The target is a response regulator from Deinococcus sonorensis: MLSAPDLLLVEDNNATGTLILSALSYVTPAPRCQIVPSGEAALSVLSAAEGPAQWPRLIVLDLILPGMSGFSLLRHLSDHPQLCRIPVVVLSVSHAEDDILASYKGYASSYLVKPHTFDDWVHMFQALLDFWLRTATLVPRRL
The binder starts as this 68-residue chain: RRRVLRFTFTTKSGTTYVLHFPVDDDDDDDDDDRARKYAEEFLELVKKYSKDDDVEVEEEDIDLDDDR

This is the structural model for those sequences.
């Protein structure tokens, strides 16, 4: 069986996906990342997993997606009795309070405003992955 | 009744991180203290990797059942 990725990235924009993969290559240790282009594809990958050992440790979700909205994906994950335990980090260009609150009401663990420089992307992912991949078992999970 | 403690971290470059930690009323002070401990750990990681000692942090207690 293939081992689970550390990070499942839900992102349809090829340029953004390439940027994120490039930034992740500078993170130490470099995470295993799988990219899917839609909420539907994300649910398909998660449903095909044979159990928690095959789930990603973290989901990174761009809210702007074709088809199923990012908020709809969040709701599907939150309604799932086991997948609701995977932390979800939302990426957005918005600083709007309504968008931040809506993402948490959709059960996102974190909301990140997309940074403007490549160095800030690397810094951001280094902090996030160091926190979620190293300390995730100590952070309270939803039931 | 559902609550969340929200921590917003803003670096000098403007990079913004928002973390939410669910806290149940049944686990009052212990959940709050644990959330603050996690937020302090994240703050140190943000400072470490951004090389910014002046990261701004805001803490908010949000009632998810309050319709705002």
């Amino acid at each position: 069986m293939l081992s689970a990725p550390d990070l499942l990235l839900v992102e349809d924009n090829n340029a953004t996906g390439t940027l994120i993969l490039s930034a992740l290559s500078y993170v130490t240790p470099a995470p295993r990342c799988q990219i899917v282009p839609s909420g539907e594809a994300a649910l398909s990958v998660l449903s095909a997993a044979e159990g928690p050992a095959q789930w990603p440790r973290l989901i990174v979700l761009d809210l702007i997606l074709p088809g199923m909205s990012g908020f709809s994906l969040l709701r599907h994950l939150s309604d799932h009795p086991q997948l609701c335990r995977i932390p979800v980090v939302v990426l957005s260009v918005s600083h709007a309070e309504d968008d931040i609150l809506a993402s948490y009401k959709g059960y996102a663990s974190s909301y990140l405003v997309k940074p403007h420089t490549f160095d800030d992307w690397v810094h951001m992912f280094q902090a996030l992955l160091d926190f979620w991949l190293r300390t995730a078992t100590l952070v309270p999970r939803r039931l | 009744r559902r609550r969340v403690l929200r921590f917003t971290f803003t670096t000098k470059s403007g990079t913004t991180y928002v973390l939410h930690f669910p806290v149940d009323d049944d686990d009052d002070d212990d959940d709050d203290d644990r959330a603050r401990k996690y937020a302090e750990e994240f703050l140190e990681l943000v400072k470490k990797y951004s090389k910014d000692d002046d990261v701004e942090v805001e803490e908010e207690d949000i009632d998810l059942d309050d319709d705002r």
Each effect reported here comes from an interface score given by a structure prediction model, so structures and outcomes alike are computed, not measured.

## Candidate 1

Q: Three swaps go into the starting design: p.Val18Arg/p.Leu45Asn/p.Asp67Leu. Harmful or helpful?

A: Harmful, apparently, and by a wide margin in the prediction; the starting design remains the running best. Val18, on strand 2, packs on the target's Ile100 and Tyr111. Leu45, on helix 1, packs on the target's Ala127, Asp130 and Phe131. Asp67, in a loop, has no steady contact. The model can't place the new binder reliably, so there are no new contacts to compare, and the blame can't be divided.

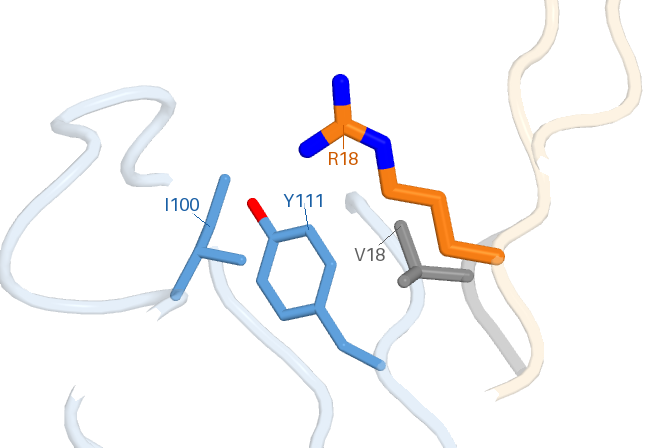
Close-up of p.Val18Arg beside the target's Ile100 and Tyr111, with the old side chain gray, the new one orange and the target's residues blue. Dashes in these pictures mark polar contacts in a single prediction; the description keeps to bonds found in a majority of the models.

## Candidate 2

Q: Now p.Glu41Ala/p.Leu45Asn, both on helix 1. Better, worse or tie?

A: Worse, the model predicts, so the running best stays. Ala41 now packs on the target's Phe131, where Glu41 made only a faint contact with Thr135. Asn45 hydrogen-bonds to the backbone of the target's Ala127 but loses Phe131. The pose also shifts, and the binder's His20 lets go of Tyr104. Perhaps polar Asn is a poorer partner than Leu for greasy Phe131.

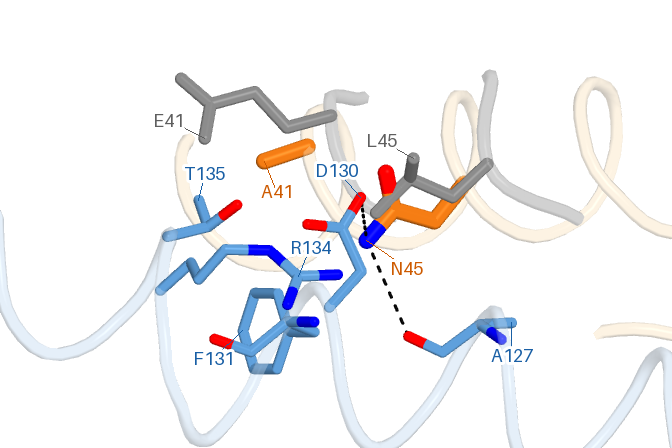
Close-up of p.Leu45Asn and p.Glu41Ala near the target's Ala127, Asp130, Phe131, Arg134 and Thr135.

## Candidate 3

Q: Consider p.Arg6Ser/p.Tyr17Met/p.His20Asn, on strands 1 and 2. Is the effect on predicted affinity positive, negative or null?

A: Positive: it is predicted better, and all three swaps carry forward as the new running best. This happens even though Ser6 gives up Arg6's salt bridge with the target's Glu97. Met17 keeps Tyr17's packing on Leu112 and Met124, and Asn20 keeps His20's contacts with Tyr104 and Ser109. Nearby, the binder's Thr15 and Val46 now reach Met124. One possible reason is that Met, with no hydroxyl, suits the greasy pair Leu112 and Met124.

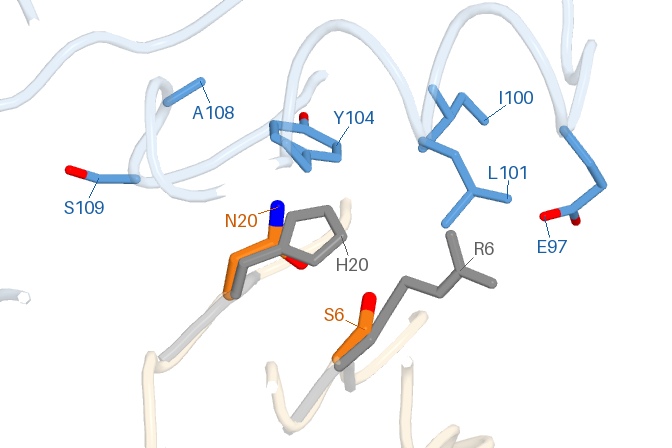
Close-up of p.His20Asn and p.Arg6Ser near the target's Glu97, Ile100, Leu101, Tyr104, Ala108 and Ser109.

## Candidate 4

Q: Next, p.Met17Tyr/p.Asp31Ala/p.Asp32Glu. Would this be an affinity-maturing change?

A: No, it erodes predicted affinity, and the running best stays. Residues 31 and 32, at the start of helix 1, touch nothing steadily before or after. Tyr17 still packs on the target's Leu112 and Met124, but Ser13 and Thr15 both lose their hydrogen bonds to Asp120. Tyr's greater bulk may disturb its neighbors on the strand.

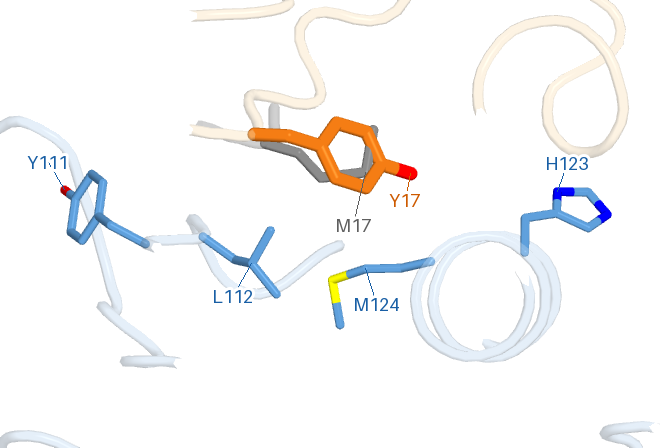
Close-up of p.Met17Tyr near the target's Tyr111, Leu112, His123 and Met124.

## Candidate 5

Q: Tyr returns at 17 with two helix 1 swaps: p.Met17Tyr/p.Tyr38Asp/p.Phe42Met. Harmful or helpful?

A: Harmful, apparently, by the model's estimate; the running best is unchanged. Asp38 keeps Phe131 but drops the target's Val139, Pro140 and a hydrogen bond to the backbone of Leu138. Met42 holds Ala127 and Phe131 but loses Leu128. Tyr17 keeps its own contacts, while Thr15 again loses Asp120. Losing two aromatic side chains from the helix probably weakens the packing, though the three swaps can't be separated here.

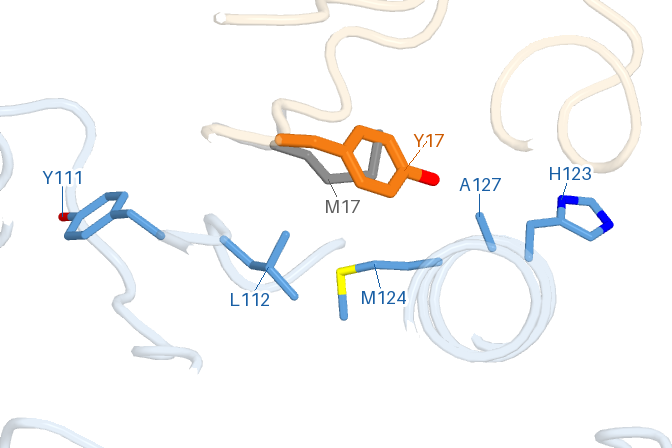
Close-up of p.Met17Tyr near the target's Tyr111, Leu112, His123, Met124 and Ala127.

## Candidate 6

Q: Try p.Thr15Val/p.Val23Ala/p.Tyr38Asp. Better, worse or tie?

A: Tie, as predicted, so nothing carries forward. On strand 2, Val15 trades Thr15's hydrogen bond to the target's Asp120 for packing against it, and still touches Pro115 and Met124. Residue 23, in a loop, has no steady contact either way. Asp38 again keeps only Phe131. The contacts don't explain why that loss costs so little.

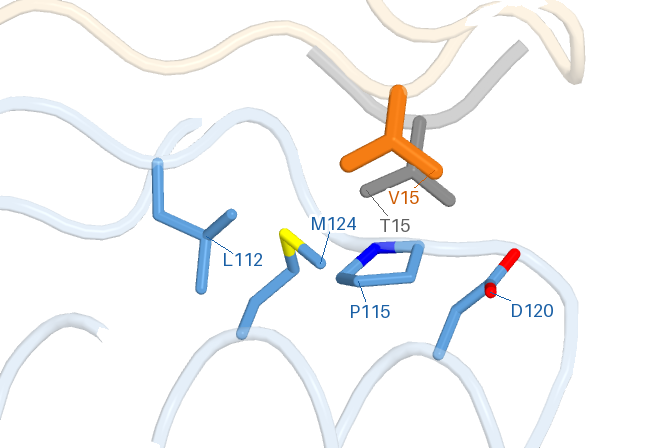
Close-up of p.Thr15Val near the target's Leu112, Pro115, Asp120 and Met124.

## Candidate 7

Q: What of p.Leu45Trp/p.Val46Ala/p.Glu60Thr: is the effect on predicted affinity positive, negative or null?

A: Negative, and strongly so in the prediction; the running best stays. Before the swaps, Leu45 packs on the target's Ala127, Asp130 and Phe131, its helix 1 neighbor Val46 packs on Met124, and Glu60 on strand 3 touches nothing steadily. Afterward the model has no dependable placement to read. Trp may simply be too large for Leu45's place.

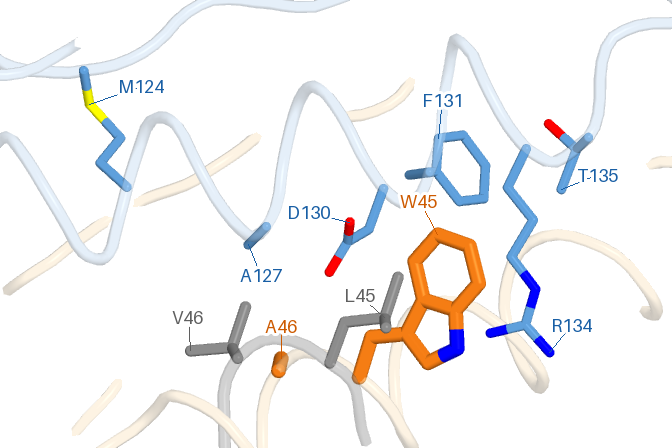
Close-up of p.Leu45Trp and p.Val46Ala near the target's Met124, Ala127, Asp130, Phe131, Arg134 and Thr135.

## Candidate 8

Q: Would p.Val23Leu/p.Phe42Pro/p.Tyr49Arg be an affinity-maturing change?

A: No, it erodes predicted affinity badly, and the running best holds. Phe42 and Tyr49 both sit on helix 1. Phe42 packs on the target's Ala127, Leu128 and Phe131; Tyr49 packs on His123, Gln126, Ala127 and Asp130, and also hydrogen-bonds to Asp130. The new pose is too uncertain to show what replaces them. The loss of two aromatic side chains is a likely factor.

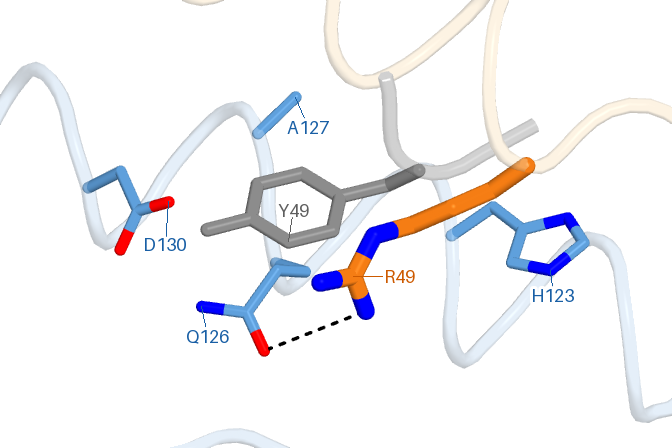
Close-up of p.Tyr49Arg near the target's His123, Gln126, Ala127 and Asp130.

## Candidate 9

Q: Here is p.Val23Ala/p.Tyr38Asp/p.Asp67Leu. Harmful or helpful?

A: Neither, apparently: the model predicts about the same result, and the running best stays. Asp38 once more keeps only the target's Phe131. Leu67 just grazes Ala102 and Ser103. Elsewhere, the binder's Glu60 gains a salt bridge with Lys105 while Leu64 loses its packing there. These gains may offset the losses at 38.

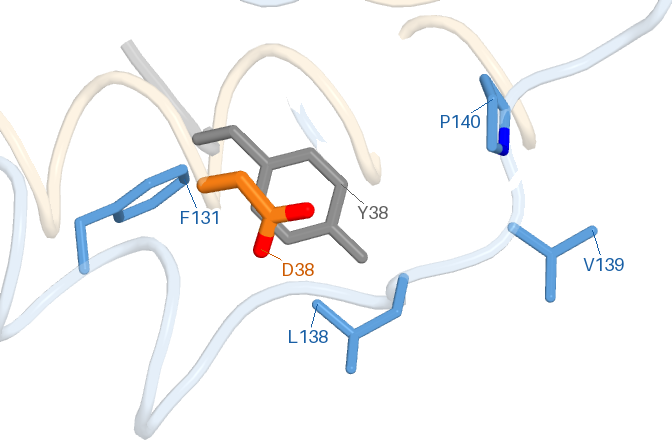
Close-up of p.Tyr38Asp near the target's Phe131, Leu138, Val139 and Pro140.

## Candidate 10

Q: Larger side chains arrive with p.Phe42Trp/p.Leu45Phe/p.Glu60Tyr. Better, worse or tie?

A: Worse, by a large predicted margin, leaving the running best in place. Phe42 and Leu45 share the target's Ala127 and Phe131, while Glu60 has no steady partner. The swapped version gives no pose clear enough to compare. Added bulk at 42 and 45 may crowd this surface, but Tyr60 can't be ruled out as a contributor.

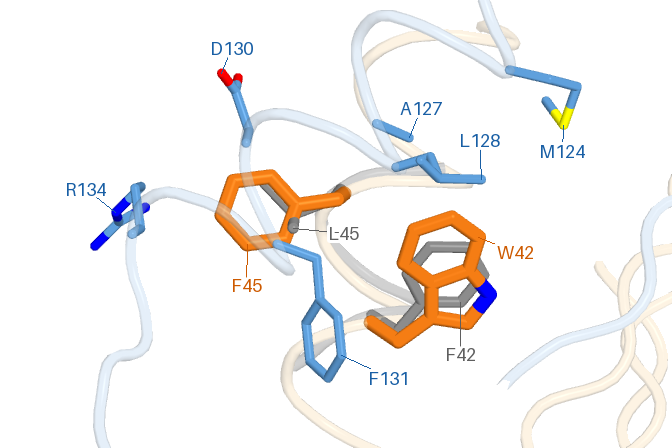
Close-up of p.Phe42Trp and p.Leu45Phe near the target's Met124, Ala127, Leu128, Asp130, Phe131 and Arg134.

## Candidate 11

Q: Take p.Arg2Ser/p.Ser13Leu/p.Phe42Asn. Is the effect on predicted affinity positive, negative or null?

A: Negative, with a large predicted drop; the running best stays. Arg2, in a loop, has no steady contact at this stage. Ser13, in another loop, hydrogen-bonds to the target's Asp120, which Leu's side chain can't do. Phe42 packs on Ala127, Leu128 and Phe131, where small, polar Asn is probably a poor substitute. The new contacts can't be read with confidence.

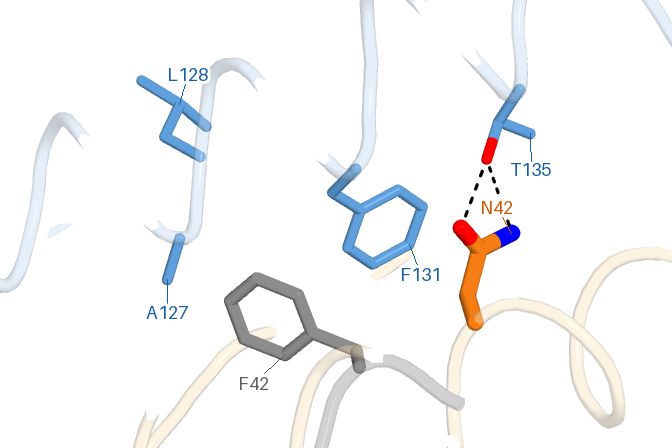
Close-up of p.Phe42Asn near the target's Ala127, Leu128, Phe131 and Thr135.

## Candidate 12

Q: Three helix 1 swaps together: p.Phe42Leu/p.Leu45Lys/p.Tyr49His. Would this be an affinity-maturing change?

A: No, it erodes predicted affinity, so the running best stays. Leu42 loses the target's Leu128. Lys45 keeps all of Leu45's partners. His49 keeps its hydrogen bond to Asp130 but loses packing there, along with a backbone hydrogen bond to His123. Smaller side chains at 42 and 49 probably cover less of the target.

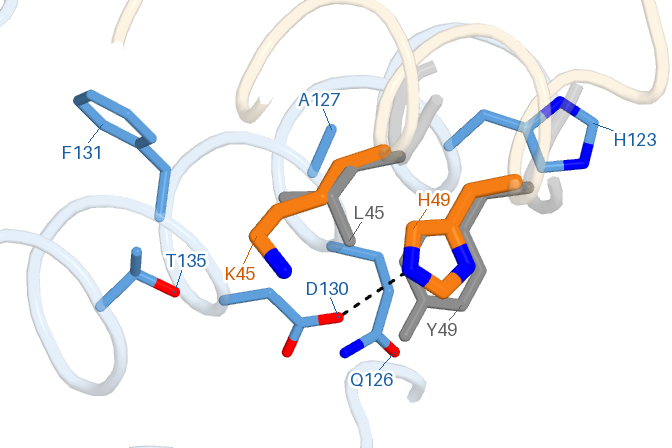
Close-up of p.Tyr49His and p.Leu45Lys near the target's His123, Gln126, Ala127, Asp130, Phe131 and Thr135.

## Candidate 13

Q: Now p.Ser13Arg/p.Met17Tyr/p.Val18Thr. Harmful or helpful?

A: Harmful, apparently, in the model's view; the running best is kept. Arg13 forms a salt bridge with the target's Asp120, a sensible match of charges. Tyr17 keeps Leu112 and Met124. Thr18 keeps its backbone pairing with Tyr111 but loses packing on Tyr104. Next door, Thr16 loses its backbone pairing with Val113. The new salt bridge seemingly doesn't make up for these losses.

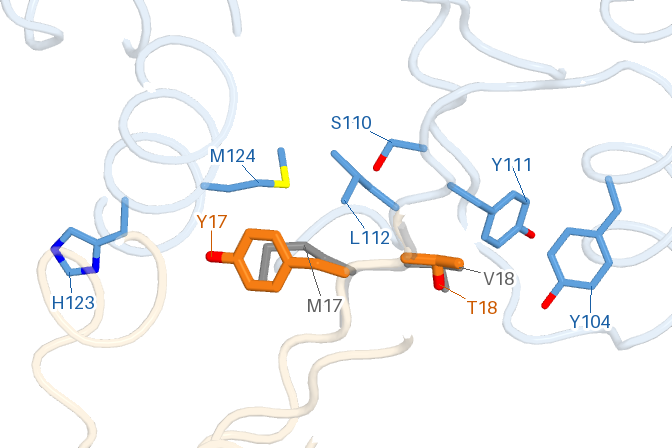
Close-up of p.Val18Thr and p.Met17Tyr near the target's Tyr104, Ser110, Tyr111, Leu112, His123 and Met124.

## Candidate 14

Q: Look at p.Thr16Val/p.Asn20Leu/p.Leu45Thr. Better, worse or tie?

A: Worse, and far worse in the prediction; the running best stays. Val16 keeps every contact of Thr16. Leu20, also on strand 2, keeps its backbone pairing with the target's Ser109 but swaps Tyr104 for Ala108. Thr45 holds only Ala127, losing Asp130 and Phe131. Thr is smaller and more polar than Leu, which may explain part of the drop.

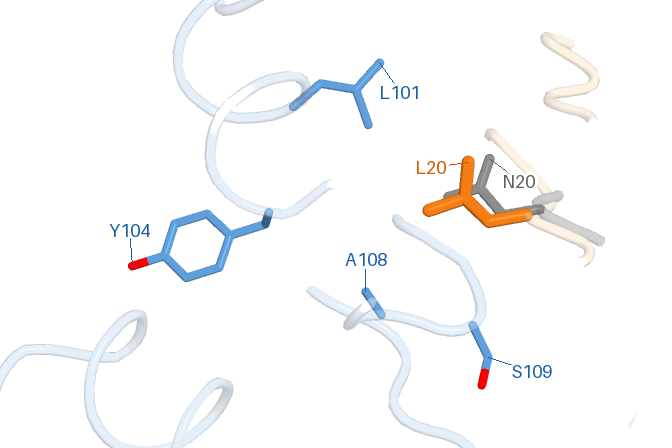
Close-up of p.Asn20Leu near the target's Leu101, Tyr104, Ala108 and Ser109.

## Candidate 15

Q: With p.Phe21Ser/p.Tyr38Phe/p.Ser50Leu, is the effect on predicted affinity positive, negative or null?

A: Negative, the model predicts, and the running best stays. On strand 2, Ser21 loses Phe21's packing on the target's Phe131. Phe38 also keeps less than Tyr38 did, dropping Val139, Pro140 and the hydrogen bond to Leu138's backbone. Leu50, on helix 1, gains packing on His123 and Met124. Small, polar Ser is probably a weak stand-in for Phe.

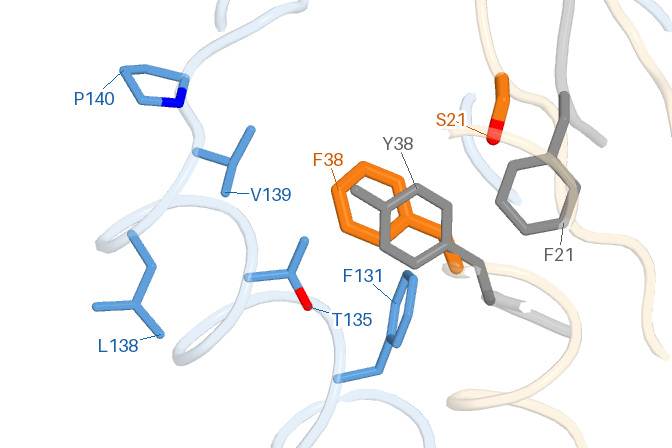
Close-up of p.Tyr38Phe and p.Phe21Ser near the target's Phe131, Thr135, Leu138, Val139 and Pro140.

## Candidate 16

Q: Two swaps from candidate 1 return without Asn45: p.Val18Arg/p.Asp67Leu. Would this be an affinity-maturing change?

A: Yes, it matures predicted affinity, and both swaps carry forward into a new running best. Arg18 keeps the target's Tyr111 and trades Tyr104 for Ile100. Leu67 now packs on Leu101, Tyr104 and Lys105, where Asp67 had no steady contact; a greasy side chain likely suits that patch better. Asn45 therefore becomes the main suspect in candidate 1, though the background has changed too.

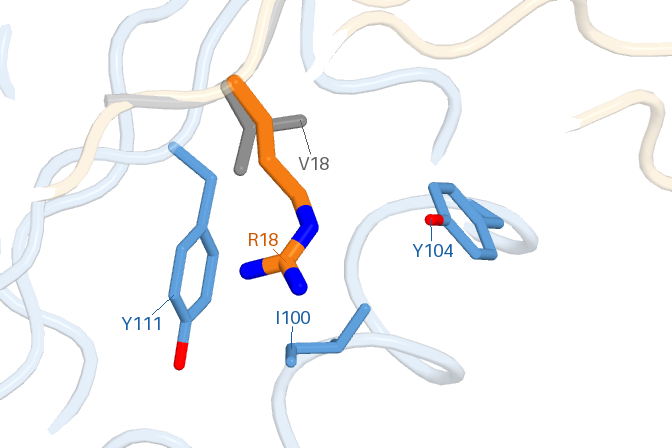
Close-up of p.Val18Arg near the target's Ile100, Tyr104 and Tyr111.

## Candidate 17

Q: Finally, p.Ser6Glu/p.Thr15Val/p.Arg68Glu. Harmful or helpful?

A: Helpful, apparently: it is predicted better, and all three swaps carry forward. Glu6 keeps Ser6's hydrogen bond and packing with the target's Tyr104. Val15 now packs only on Asp120. Glu68 just brushes Lys105, losing Arg68's backbone hydrogen bond. Meanwhile, the binder's Arg2 gains hydrogen bonds to the backbones of Tyr104 and Lys105. Negative charge at 68 may sit more easily than Arg beside Lys105, but no swap is tested alone.

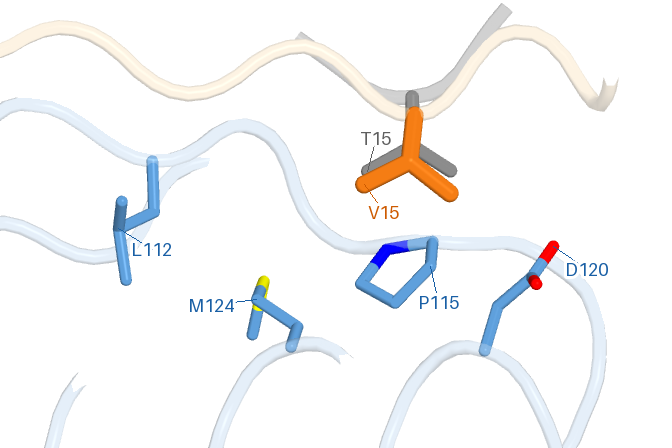
Close-up of p.Thr15Val near the target's Leu112, Pro115, Asp120 and Met124.

## The final design

Candidate 17 is the overall best, predicted far better than the starting design: RRRVLEFTFTTKSGVTMRLNFPVDDDDDDDDDDRARKYAEEFLELVKKYSKDDDVEVEEEDIDLDDLE

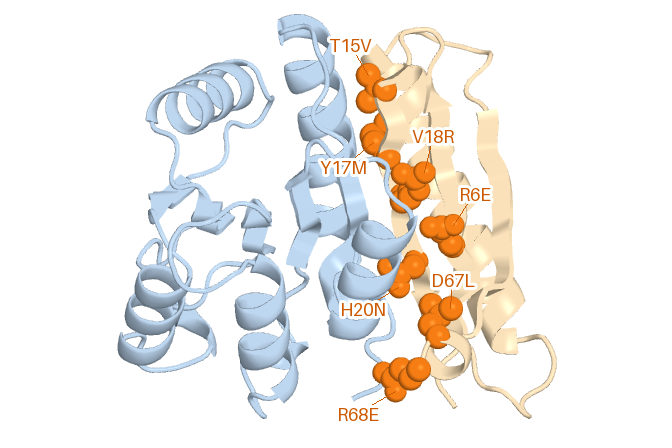
The whole final complex, with the target pale blue, the binder pale orange and the side chains that differ from the start shown as orange spheres.

## What this target wants from a binder

The predictions favor a greasy, partly aromatic helix face against the target's Ala127, Asp130 and Phe131. Keep Phe42, Leu45 and Tyr49: every candidate that changes any of them is predicted worse, though always alongside other swaps. Avoid polar or oversized replacements there. Position 38 is more forgiving, since Asp appears in two ties.

On strand 2, residues 16, 18 and 20 pair through their backbones with Val113, Tyr111 and Ser109. Met17 suits Leu112 and Met124; all three candidates that restore Tyr are predicted worse. Asn is favored at 20 over Leu, and Phe at 21 over Ser, with doubt because other swaps came along. Arg18 and Val15 both sit in the final design, and Ser13 offers Asp120 a hydrogen bond.

Around Tyr104 and Lys105, the predictions favor Arg2, Glu6, Leu64 and Leu67, with Glu at 68. Contact counts alone are a poor guide: some swaps keep their contacts in a weaker candidate, and others lose some in a stronger one.